Designing an antibody Fv against tubulin polymerization promoting protein family member 2

The chemical problem at this site was how to grip a surface crowded with charge. The target, tubulin polymerization promoting protein family member 2 from Sauria, presented helices and loops rich in lysine, with some acidic and polar residues and a few aliphatic side chains among them. Charged groups are comfortable in water, and any binder that covers them has to make up for the water it displaces. Nothing here was measured: the complexes were modelled, and each effect on binding was estimated by scoring the modelled interface.

Target sequence: MMSELEKAFHKFAMYGDTAATGNDMTGKNFSKMLKDCGVMDGKAVTSTDVDIVFNKVKTKGARTINFAEFQQAMKELCGKRFKGKSPEEALQAVYALMEGKEPANVGVPNPAPLTSLPQHQISLPSQIHRLPQGTV

Starting design: VH: QVQLVQSGAEVKKPGASVKVSCKASGYLSTDDRINWMRQAPGQGLEWMGWIGLGPASTTYADKFQGRVTFTLDTSISTAYMELSRLRSDDTAVYYCARGHQFGGLLLFLKWGQGTLVTVSS VL: DVVMTQSPLSLPVTLGQPASISCRSSQSIVDSDGYDPLHWYLQKPGQSPQLLIYLSSFQSWGVPDRFSGSGSGTDFTLKISRVEAEDVGVYYCMQGKNGRPTFGQGTKLEIK

Predicted starting complex, target first:
């Protein structure tokens, strides 16, 4: 069973790549996730911090990170983002920012909120998508 | 991003002191440090030490211990390096750089433009 | 103190050809987290140094793909796959272990 954090990770890992499985996340999608979720705030956590931590936690020679490496990256960033909290509280605060989030659209104005079909949804076939007929 | 702007070139006599400023613009974390390097004409880079931006603390390279002092004026985001008892072999370009700290890693991402200090009689 | 030794110190290269610069440390610089805090800088004529490669092998922002770094422990290498005119300058390795960095002597790359 996947946590809400892991579900969010897979959605961002698949952003912009219909062939992706969602198990590995690129540096671009990692940065997008941290920006869209507000972990990268441009003050305490900058794009420089995000790029460095990505390279630090990934396997040497790889171009992507898996979910375990993503979690290690959050452990390394959380104290920078939430300086007044204990390590455990800071980590939970970072996770709270990301749980339930989906990639925002890039390069277009966002008029009304859009419901986008997940490119690769682990748990639901696309023709039964969230069924708008009043389930959830 | 942070920009580092240094004070202008100086000409000094042996025995004098020089104080070089380094003004940071943009956001700096309290975990960051301003590092100082120098480069004599035709020579390589030499680290002189750093000053912390949070609780003020300093580390000096052994070669400069007792002759160099780093200070910080947080109200104007400016670090200073003062080198005393100047000798002709202190003629160099002096650089400040943001020491980006991430865990145990030290990187110099942004460098000031350099300040030429010429020591001659 | 960790002594960083670069070779060669002077590197004339034909435009479009590869170049390789070695950096060796007097002792292992691997930190307790298993990373090599070895970084490469380029100082172009009349400019401040700029970061090219960090942690032995990662390209800094805006650095062309023709620059690559490798190595671990005590032996590190910077490679340029095809030298261009804007690559002229002095290349420095630097170790950042223990918060007391040291630089190699520099390698001056020139177009011959």
């Amino acid at each position: 069973m996947m946590s809400e954090l892991e579900k969010a990770f897979h959605k961002f890992a698949m952003y912009g790549d219909t062939a992706a499985t969602g198990n590995d996340m690129t540096g671009k999608n990692f940065s997008k996730m941290l920006k869209d979720c507000g972990v990268m705030d441009g003050k305490a956590v900058t794009s420089t911090d995000v790029d460095i931590v990505f390279n630090k936690v990934k396997t040497k020679g790889a171009r992507t990170i898996n979910f375990a490496e993503f979690q290690q990256a959050m452990k390394e960033l959380c104290g920078k983002r939430f300086k007044g909290k204990s390590p455990e509280e800071a980590l939970q605060a970072v996770y709270a920012l990301m749980e339930g989030k989906e990639p925002a659209n890039v390069g277009v104005p966002n008029p009304a909120p859009l419901t986008s079909l997940p490119q690769h949804q682990i748990s639901l076939p696309s023709q039964i998508h969230r069924l708008p007929q009043g389930t959830v | 991003q942070v920009q580092l702007v240094q004070s202008g070139a100086e000409v000094k006599k042996p025995g004098a002191s020089v104080k070089v400023s380094c003004k940071a613009s943009g956001y700096l974390s309290t975990d960051d440090r301003i590092n100082w390097m120098r480069q004599a004409p035709g020579q390589g880079l030499e680290w002189m030490g750093w000053i912390g931006l949070g609780p003020a603390s300093t580390t000096y390279a052994d070669k400069f211990q007792g002759r160099v002092t780093f200070t910080l004026d947080t109200s104007i985001s400016t670090a200073y390096m003062e080198l005393s008892r100047l000798r002709s072999d202190d003629t160099a370009v002096y650089y400040c750089a943001r020491g980006h700290q991430f865990g145990g890693l030290l990187l110099f991402l942004k460098w000031g433009q350099g300040t030429l200090v010429t020591v001659s009689s | 103190d960790v002594v960083m030794t670069q070779s060669p110190l002077s590197l004339p290269v034909t435009l479009g050809q590869p170049a390789s610069i070695s950096c060796r440390s007097s002792q292992s610089i691997v930190d307790s987290d298993g990373y090599d805090p070895l970084h490469w800088y380029l100082q172009k004529p009349g400019q401040s140094p700029q970061l090219l490669i960090y942690l032995s092998s990662f390209q800094s922002w805006g650095v062309p793909d023709r620059f690559s770094g490798s190595g671990s422990g005590t032996d590190f290498t910077l490679k340029i796959s095809r030298v261009e005119a804007e690559d002229v300058g002095v290349y420095y390795c630097m170790q950042g272990k223990n918060g007391r960095p040291t630089f190699g002597q520099g390698t001056k790359l020139e177009i011959k």

Numbering runs sequentially along each chain and follows no antibody scheme. In the starting model, heavy-chain CDR-H3 lay against the target's helices around Asp49, Val53 and Glu76, while the light chain followed the target from Thr48 to Lys60. Each variant was made from, and compared with, the best design up to that point, called the parent sequence.

The first variant combined heavy-chain S29D with light-chain F58Q. Ser29, in CDR-H1, had only grazed target Lys83, and Phe58, in CDR-L2, had rested against target Asn55. The pair ranked far worse and was dropped. The prediction could not place the antibody reliably, so there were no new contacts to interpret and no way to divide the blame.

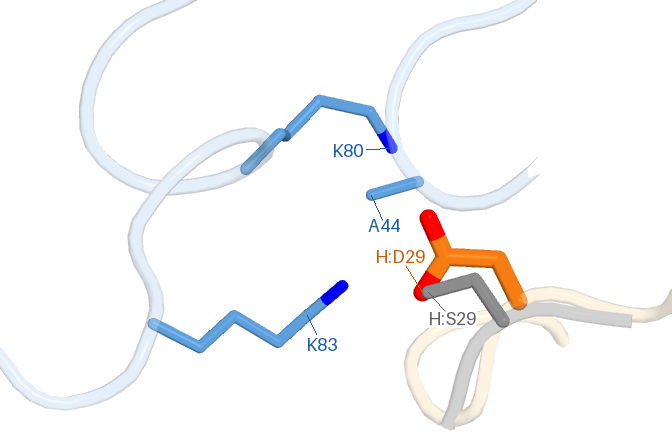
Heavy-chain S29D, laid onto the parent's pose near target Ala44, Lys80 and Lys83, with the old side chain in gray, the new one in orange and target residues in blue. Only one of the repeated predictions is pictured each time, with dashes for its possible hydrogen bonds; the text counts only contacts that most of the models share.

Next, heavy-chain F102P was paired with light-chain F58L. Phe102, in CDR-H3, had spread its ring across target Ile52, Val53, Lys56, Glu76 and Lys80, while Phe58 had touched target Asn55. This variant came out far behind in the prediction, and the starting design stayed in place. No trustworthy complex emerged. Proline removes a broad packing surface and constrains the backbone, which may have hurt, but its effect was not separated from that of the leucine.

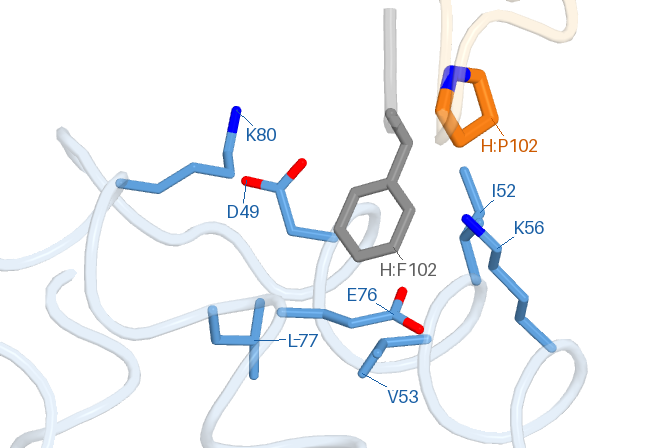
Heavy-chain F102P, superimposed on the parent's pose among target Asp49, Ile52, Val53, Lys56, Glu76, Leu77 and Lys80.

Heavy-chain G103S in CDR-H3 and light-chain S57E in CDR-L2 changed residues that had made no consistent contact with the target. The variant ranked better and became the parent sequence. Heavy-chain Ser103 hydrogen-bonded to target Lys56 and Glu76, and its backbone also bonded to that lysine. Light-chain Glu57 lay against target Lys60, while heavy-chain Phe102 lost its contact with target Lys56. A small hydroxyl plausibly suited the space between opposite charges, and a carboxylate the lysine-rich loop, although either substitution could have supplied most of the gain.

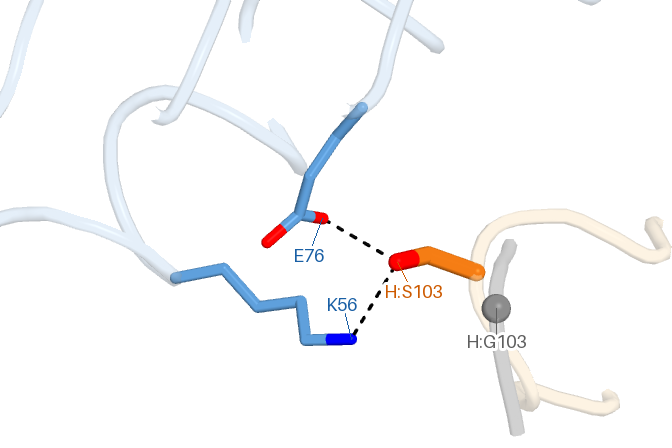
Heavy-chain G103S with target Lys56 and Glu76.

Light-chain Y54L and F58M were then tried together. Tyr54, a framework residue beside CDR-L2, had covered target Ile52 and hydrogen-bonded to target Asn55, which Phe58 also touched. The predicted effect was negative, so neither was kept. Light-chain Leu54 still reached target Ile52 but lacked the hydrogen bond, and Met58 lay along target Asp51 and Asn55. Nearby, light-chain Asp36 and Glu57 gained salt bridges to target Lys60 and Lys58 respectively, and Glu57 bonded to the backbone of target Gly61. These additions apparently did not make up for what the aromatic residues had provided.

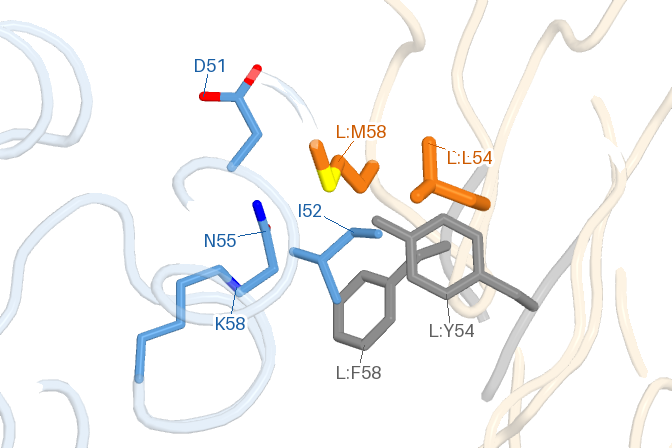
Light-chain Y54L and F58M with target Asp51, Ile52, Asn55 and Lys58.

Light-chain Y54I, made alone, replaced the same tyrosine that had engaged target Ile52 and Asn55. It fell far behind the parent sequence in the prediction and was discarded. The model settled on no dependable arrangement. Isoleucine, like leucine, has neither a ring nor a hydroxyl, so the results at this position suggested that hydrophobic bulk was not enough to stand in for tyrosine.

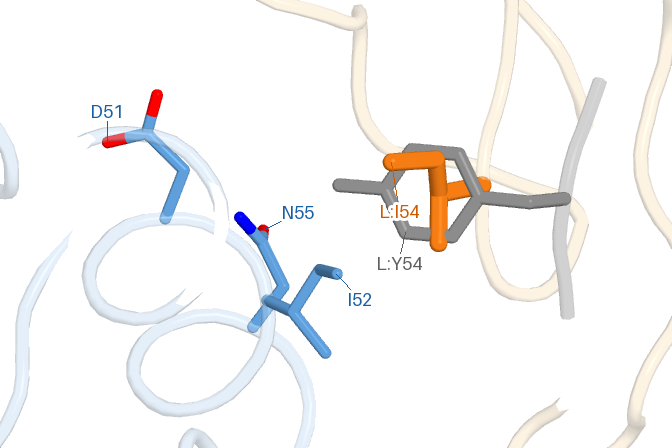
Light-chain Y54I with target Asp51, Ile52 and Asn55.

Another variant joined the light-chain reversion E57S to light-chain F58M. Glu57 had leaned on target Lys60, and Phe58 on target Asn55. The combination ranked far worse, leaving the parent sequence unchanged. Its placement on the target was too uncertain to read. Losing a negative charge beside the lysine-rich loop was a reasonable suspect, but the methionine could have contributed too.

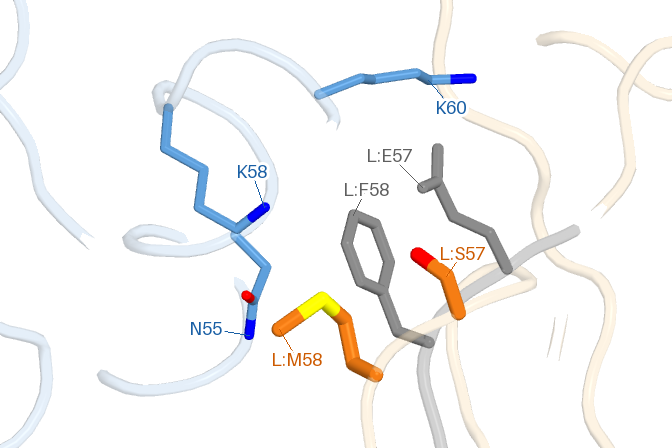
Light-chain E57S and F58M with target Asn55, Lys58 and Lys60.

Light-chain F58L was then made on its own, exchanging the ring that sat on target Asn55 for a branched aliphatic group. The predicted effect was strongly negative, and the substitution was not retained. With no reliable complex, contacts could not explain the loss. Leucine may have given up the flat face of phenylalanine while offering the polar surroundings nothing in return.

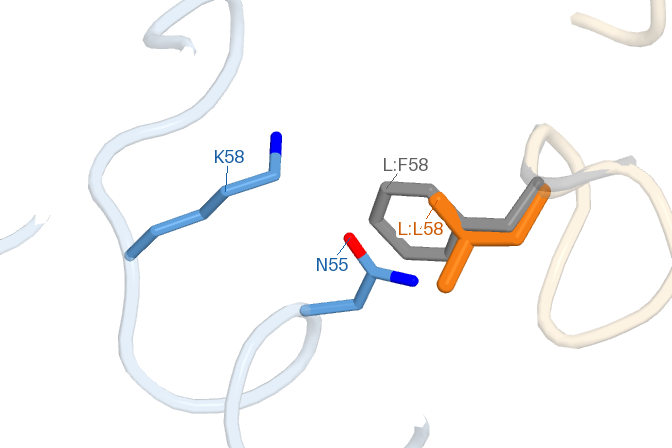
Light-chain F58L, laid onto the parent's pose beside target Asn55 and Lys58.

Light-chain F58N put a short amide in place of that same ring on target Asn55. It came out far ahead in the prediction and was carried forward. Asn58 preserved the contact with target Asn55 and added a hydrogen bond to target Lys58. Elsewhere, light-chain Leu55 met target Asn55, and light-chain Asp36 recovered the salt bridge to target Lys60 seen in the starting model. Heavy-chain Leu107 settled onto target Ile52 as heavy-chain Phe102 left it.

The likely explanation was that a compact polar group matched this edge of the site and let its neighbours fit more closely. Glutamine has the same amide and had fared badly, so side-chain length may have mattered, though that earlier variant had a different parent and a second substitution.

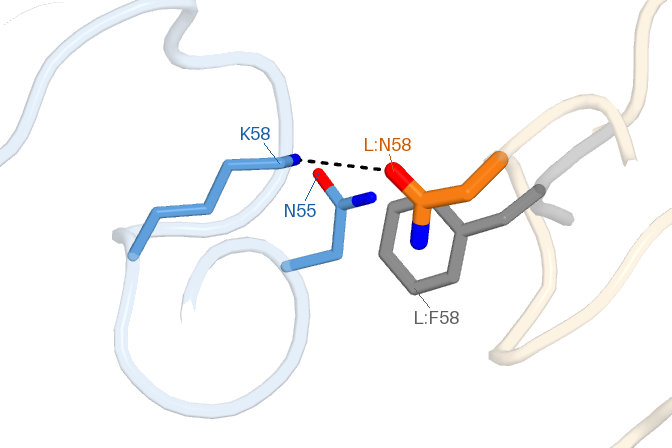
Light-chain F58N with target Asn55 and Lys58.

Light-chain D36Y and W61H followed. Asp36, in CDR-L1, had formed the salt bridge with target Lys60. Trp61, in CDR-L2, had covered target Thr48, Asp51 and Ile52 while hydrogen-bonding to that aspartate. This variant ranked far worse and was set aside. Tyr36 touched target Lys60 without pairing with its charge, His61 made no lasting contact, and light-chain Leu55 came away from target Asn55. Histidine was probably too small to replace an indole that served as both a packing surface and a donor, but the lost salt bridge may have mattered as well.

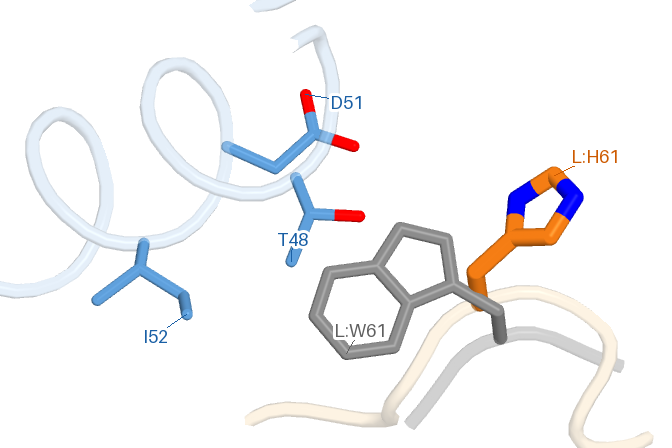
Light-chain W61H with target Thr48, Asp51 and Ile52.

Heavy-chain F102S was combined with light-chain Y35F. In this parent sequence, Phe102 lay against target Val53, Glu76, Leu77 and Lys80, and Tyr35, in CDR-L1, against target Lys56. The variant came out about level in the prediction and was not adopted. The antibody shifted, with heavy-chain Ser102 hydrogen-bonding to target Lys56 and light-chain Phe35 still touching that lysine. Heavy-chain His100 and Ser103 lost their hydrogen bonds to target Asp49 and Glu76 respectively, and heavy-chain Leu107 left target Ile52. The new bond and orientation may have compensated, but the contacts did not fully explain why those losses cost so little.

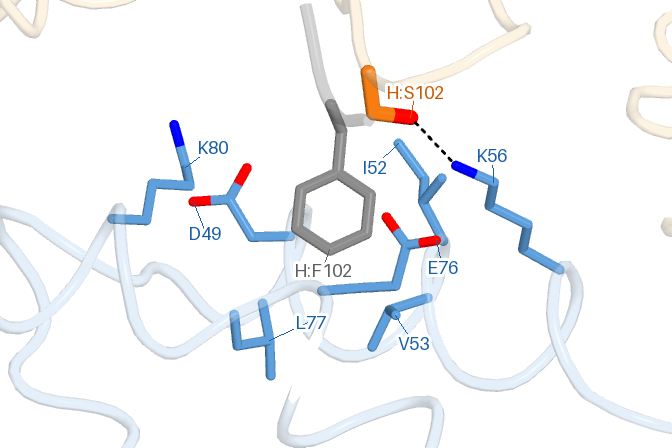
Heavy-chain F102S with target Asp49, Ile52, Val53, Lys56, Glu76, Leu77 and Lys80.

Heavy-chain H100A and F102Y both fell within CDR-H3. His100 had touched target Thr48 and Ile52 and hydrogen-bonded to target Asp49, while Phe102 had occupied the patch around target Val53 and Leu77. Together they ranked worse, and the parent sequence stood. Ala100 merely brushed target Ile52. Tyr102 took over the hydrogen bond to target Asp49 and lay against it and target Ile52, Val53, Lys56 and Lys80. Heavy-chain Leu109 also reached target Ile52, but heavy-chain Ser103 lost its backbone bond to target Lys56. The rearranged contacts seemed to replace the original ones only in part.

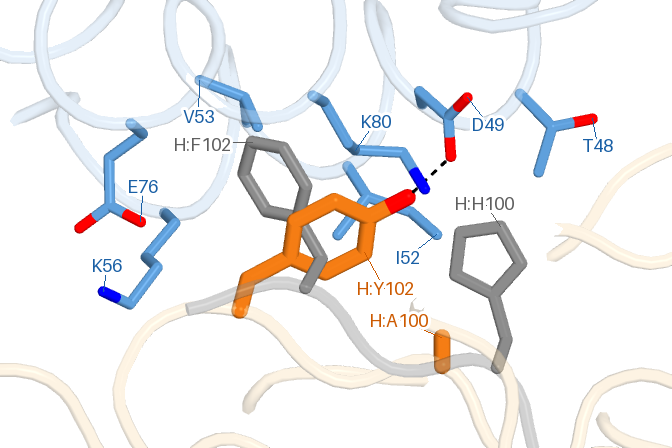
Heavy-chain H100A and F102Y with target Thr48, Asp49, Ile52, Val53, Lys56, Glu76 and Lys80.

Heavy-chain F102Y by itself added just a hydroxyl to the ring that had contacted target Val53, Glu76, Leu77 and Lys80. Its predicted effect was negative, so phenylalanine stayed. The antibody moved on the target, and Tyr102 kept those contacts except the one with Lys80. Perhaps the longer, polar-tipped ring did not fit the original seat, and unlike serine it found no hydrogen bond here to offset the move.

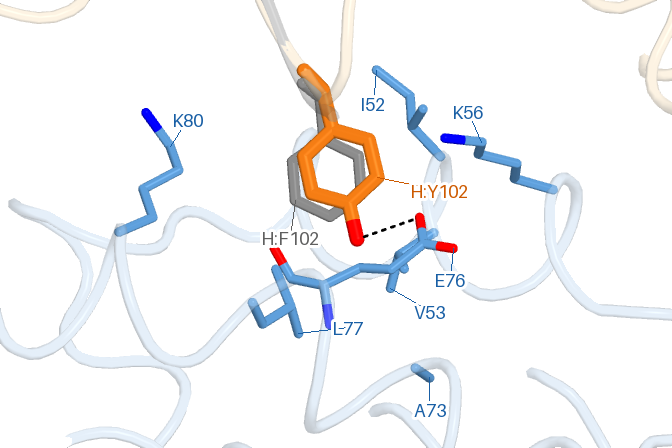
Heavy-chain F102Y with target Ile52, Val53, Lys56, Ala73, Glu76, Leu77 and Lys80.

Heavy-chain L107Y changed the CDR-H3 leucine that had rested on target Ile52. The prediction put it far behind, and it was not taken further. No credible binding geometry was found. One possible reading was that the space beside target Ile52 accepted leucine but could not hold a longer, rigid ring.

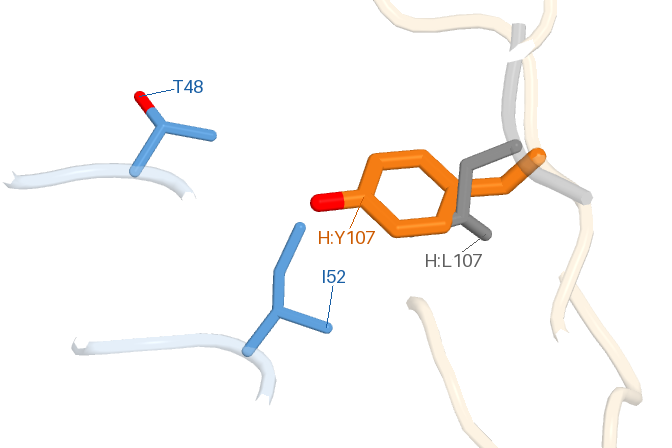
Heavy-chain L107Y, superimposed on the parent's pose beside target Thr48 and Ile52.

Light-chain D31E and Y35H were made together in CDR-L1. Asp31 had held no regular contact with the target, and Tyr35 had lain against target Lys56. The variant came out ahead in the prediction, and both substitutions were kept. Glu31 still had no stable partner on the target, and His35 touched the same lysine, so the contacts did not explain the gain or show which substitution produced it.

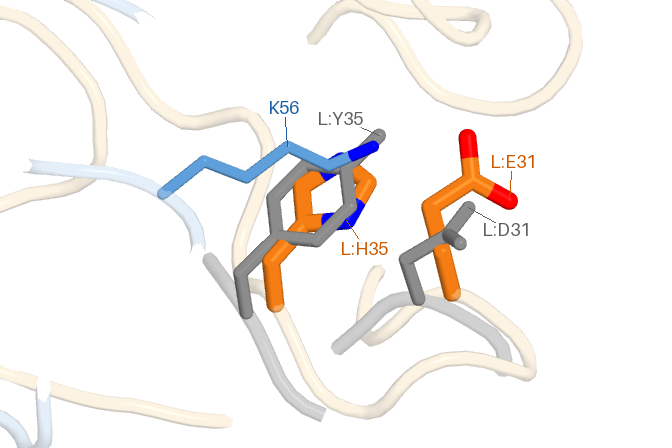
Light-chain D31E and Y35H with target Lys56.

That variant was the best design overall. It carried heavy-chain G103S and light-chain D31E, Y35H, S57E and F58N, ranked far better than the start, and had a confidently predicted interface.

Final design: VH: QVQLVQSGAEVKKPGASVKVSCKASGYLSTDDRINWMRQAPGQGLEWMGWIGLGPASTTYADKFQGRVTFTLDTSISTAYMELSRLRSDDTAVYYCARGHQFSGLLLFLKWGQGTLVTVSS VL: DVVMTQSPLSLPVTLGQPASISCRSSQSIVESDGHDPLHWYLQKPGQSPQLLIYLSENQSWGVPDRFSGSGSGTDFTLKISRVEAEDVGVYYCMQGKNGRPTFGQGTKLEIK

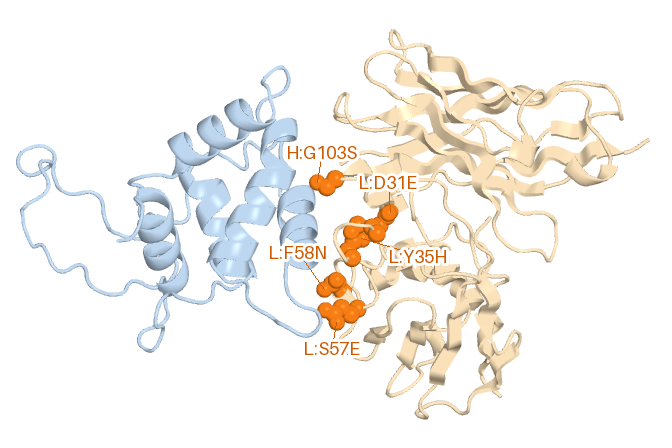
The whole final complex, with the target in pale blue, the antibody in pale orange and the side chains that differ from the start as orange spheres.

Taken together, the predictions favored hydrophobic packing on the target's helices, surrounded by polar partners. Target Ile52 was covered by light-chain Tyr54 and Trp61 and heavy-chain His100 and Leu107. The rings in that group also made hydrogen bonds, to target Asn55, Asp51 and Asp49 respectively. Heavy-chain position 102 preferred phenylalanine to tyrosine against target Val53 and Leu77, although serine was tolerated in one paired variant.

Around that core, the predictions favored small hydrogen-bonding side chains and acids facing the lysines. The clearest case was light-chain Asn58 beside target Asn55 and Lys58, while heavy-chain Ser103 and light-chain Glu57 were supported as a pair. In the final model, light-chain Asp33, Glu57 and Asp36 formed salt bridges with target Lys56, Lys58 and Lys60 respectively, and heavy-chain Asp31 did so with target Lys80 and Lys83. Acids needed careful placement, since light-chain Asp33 also sat near the like charge of target Glu76. The changes to avoid, by these predictions, were aliphatic residues at light-chain 54 or 58, tyrosine at heavy-chain 102 or 107, and giving up light-chain Asp36 and Trp61 together.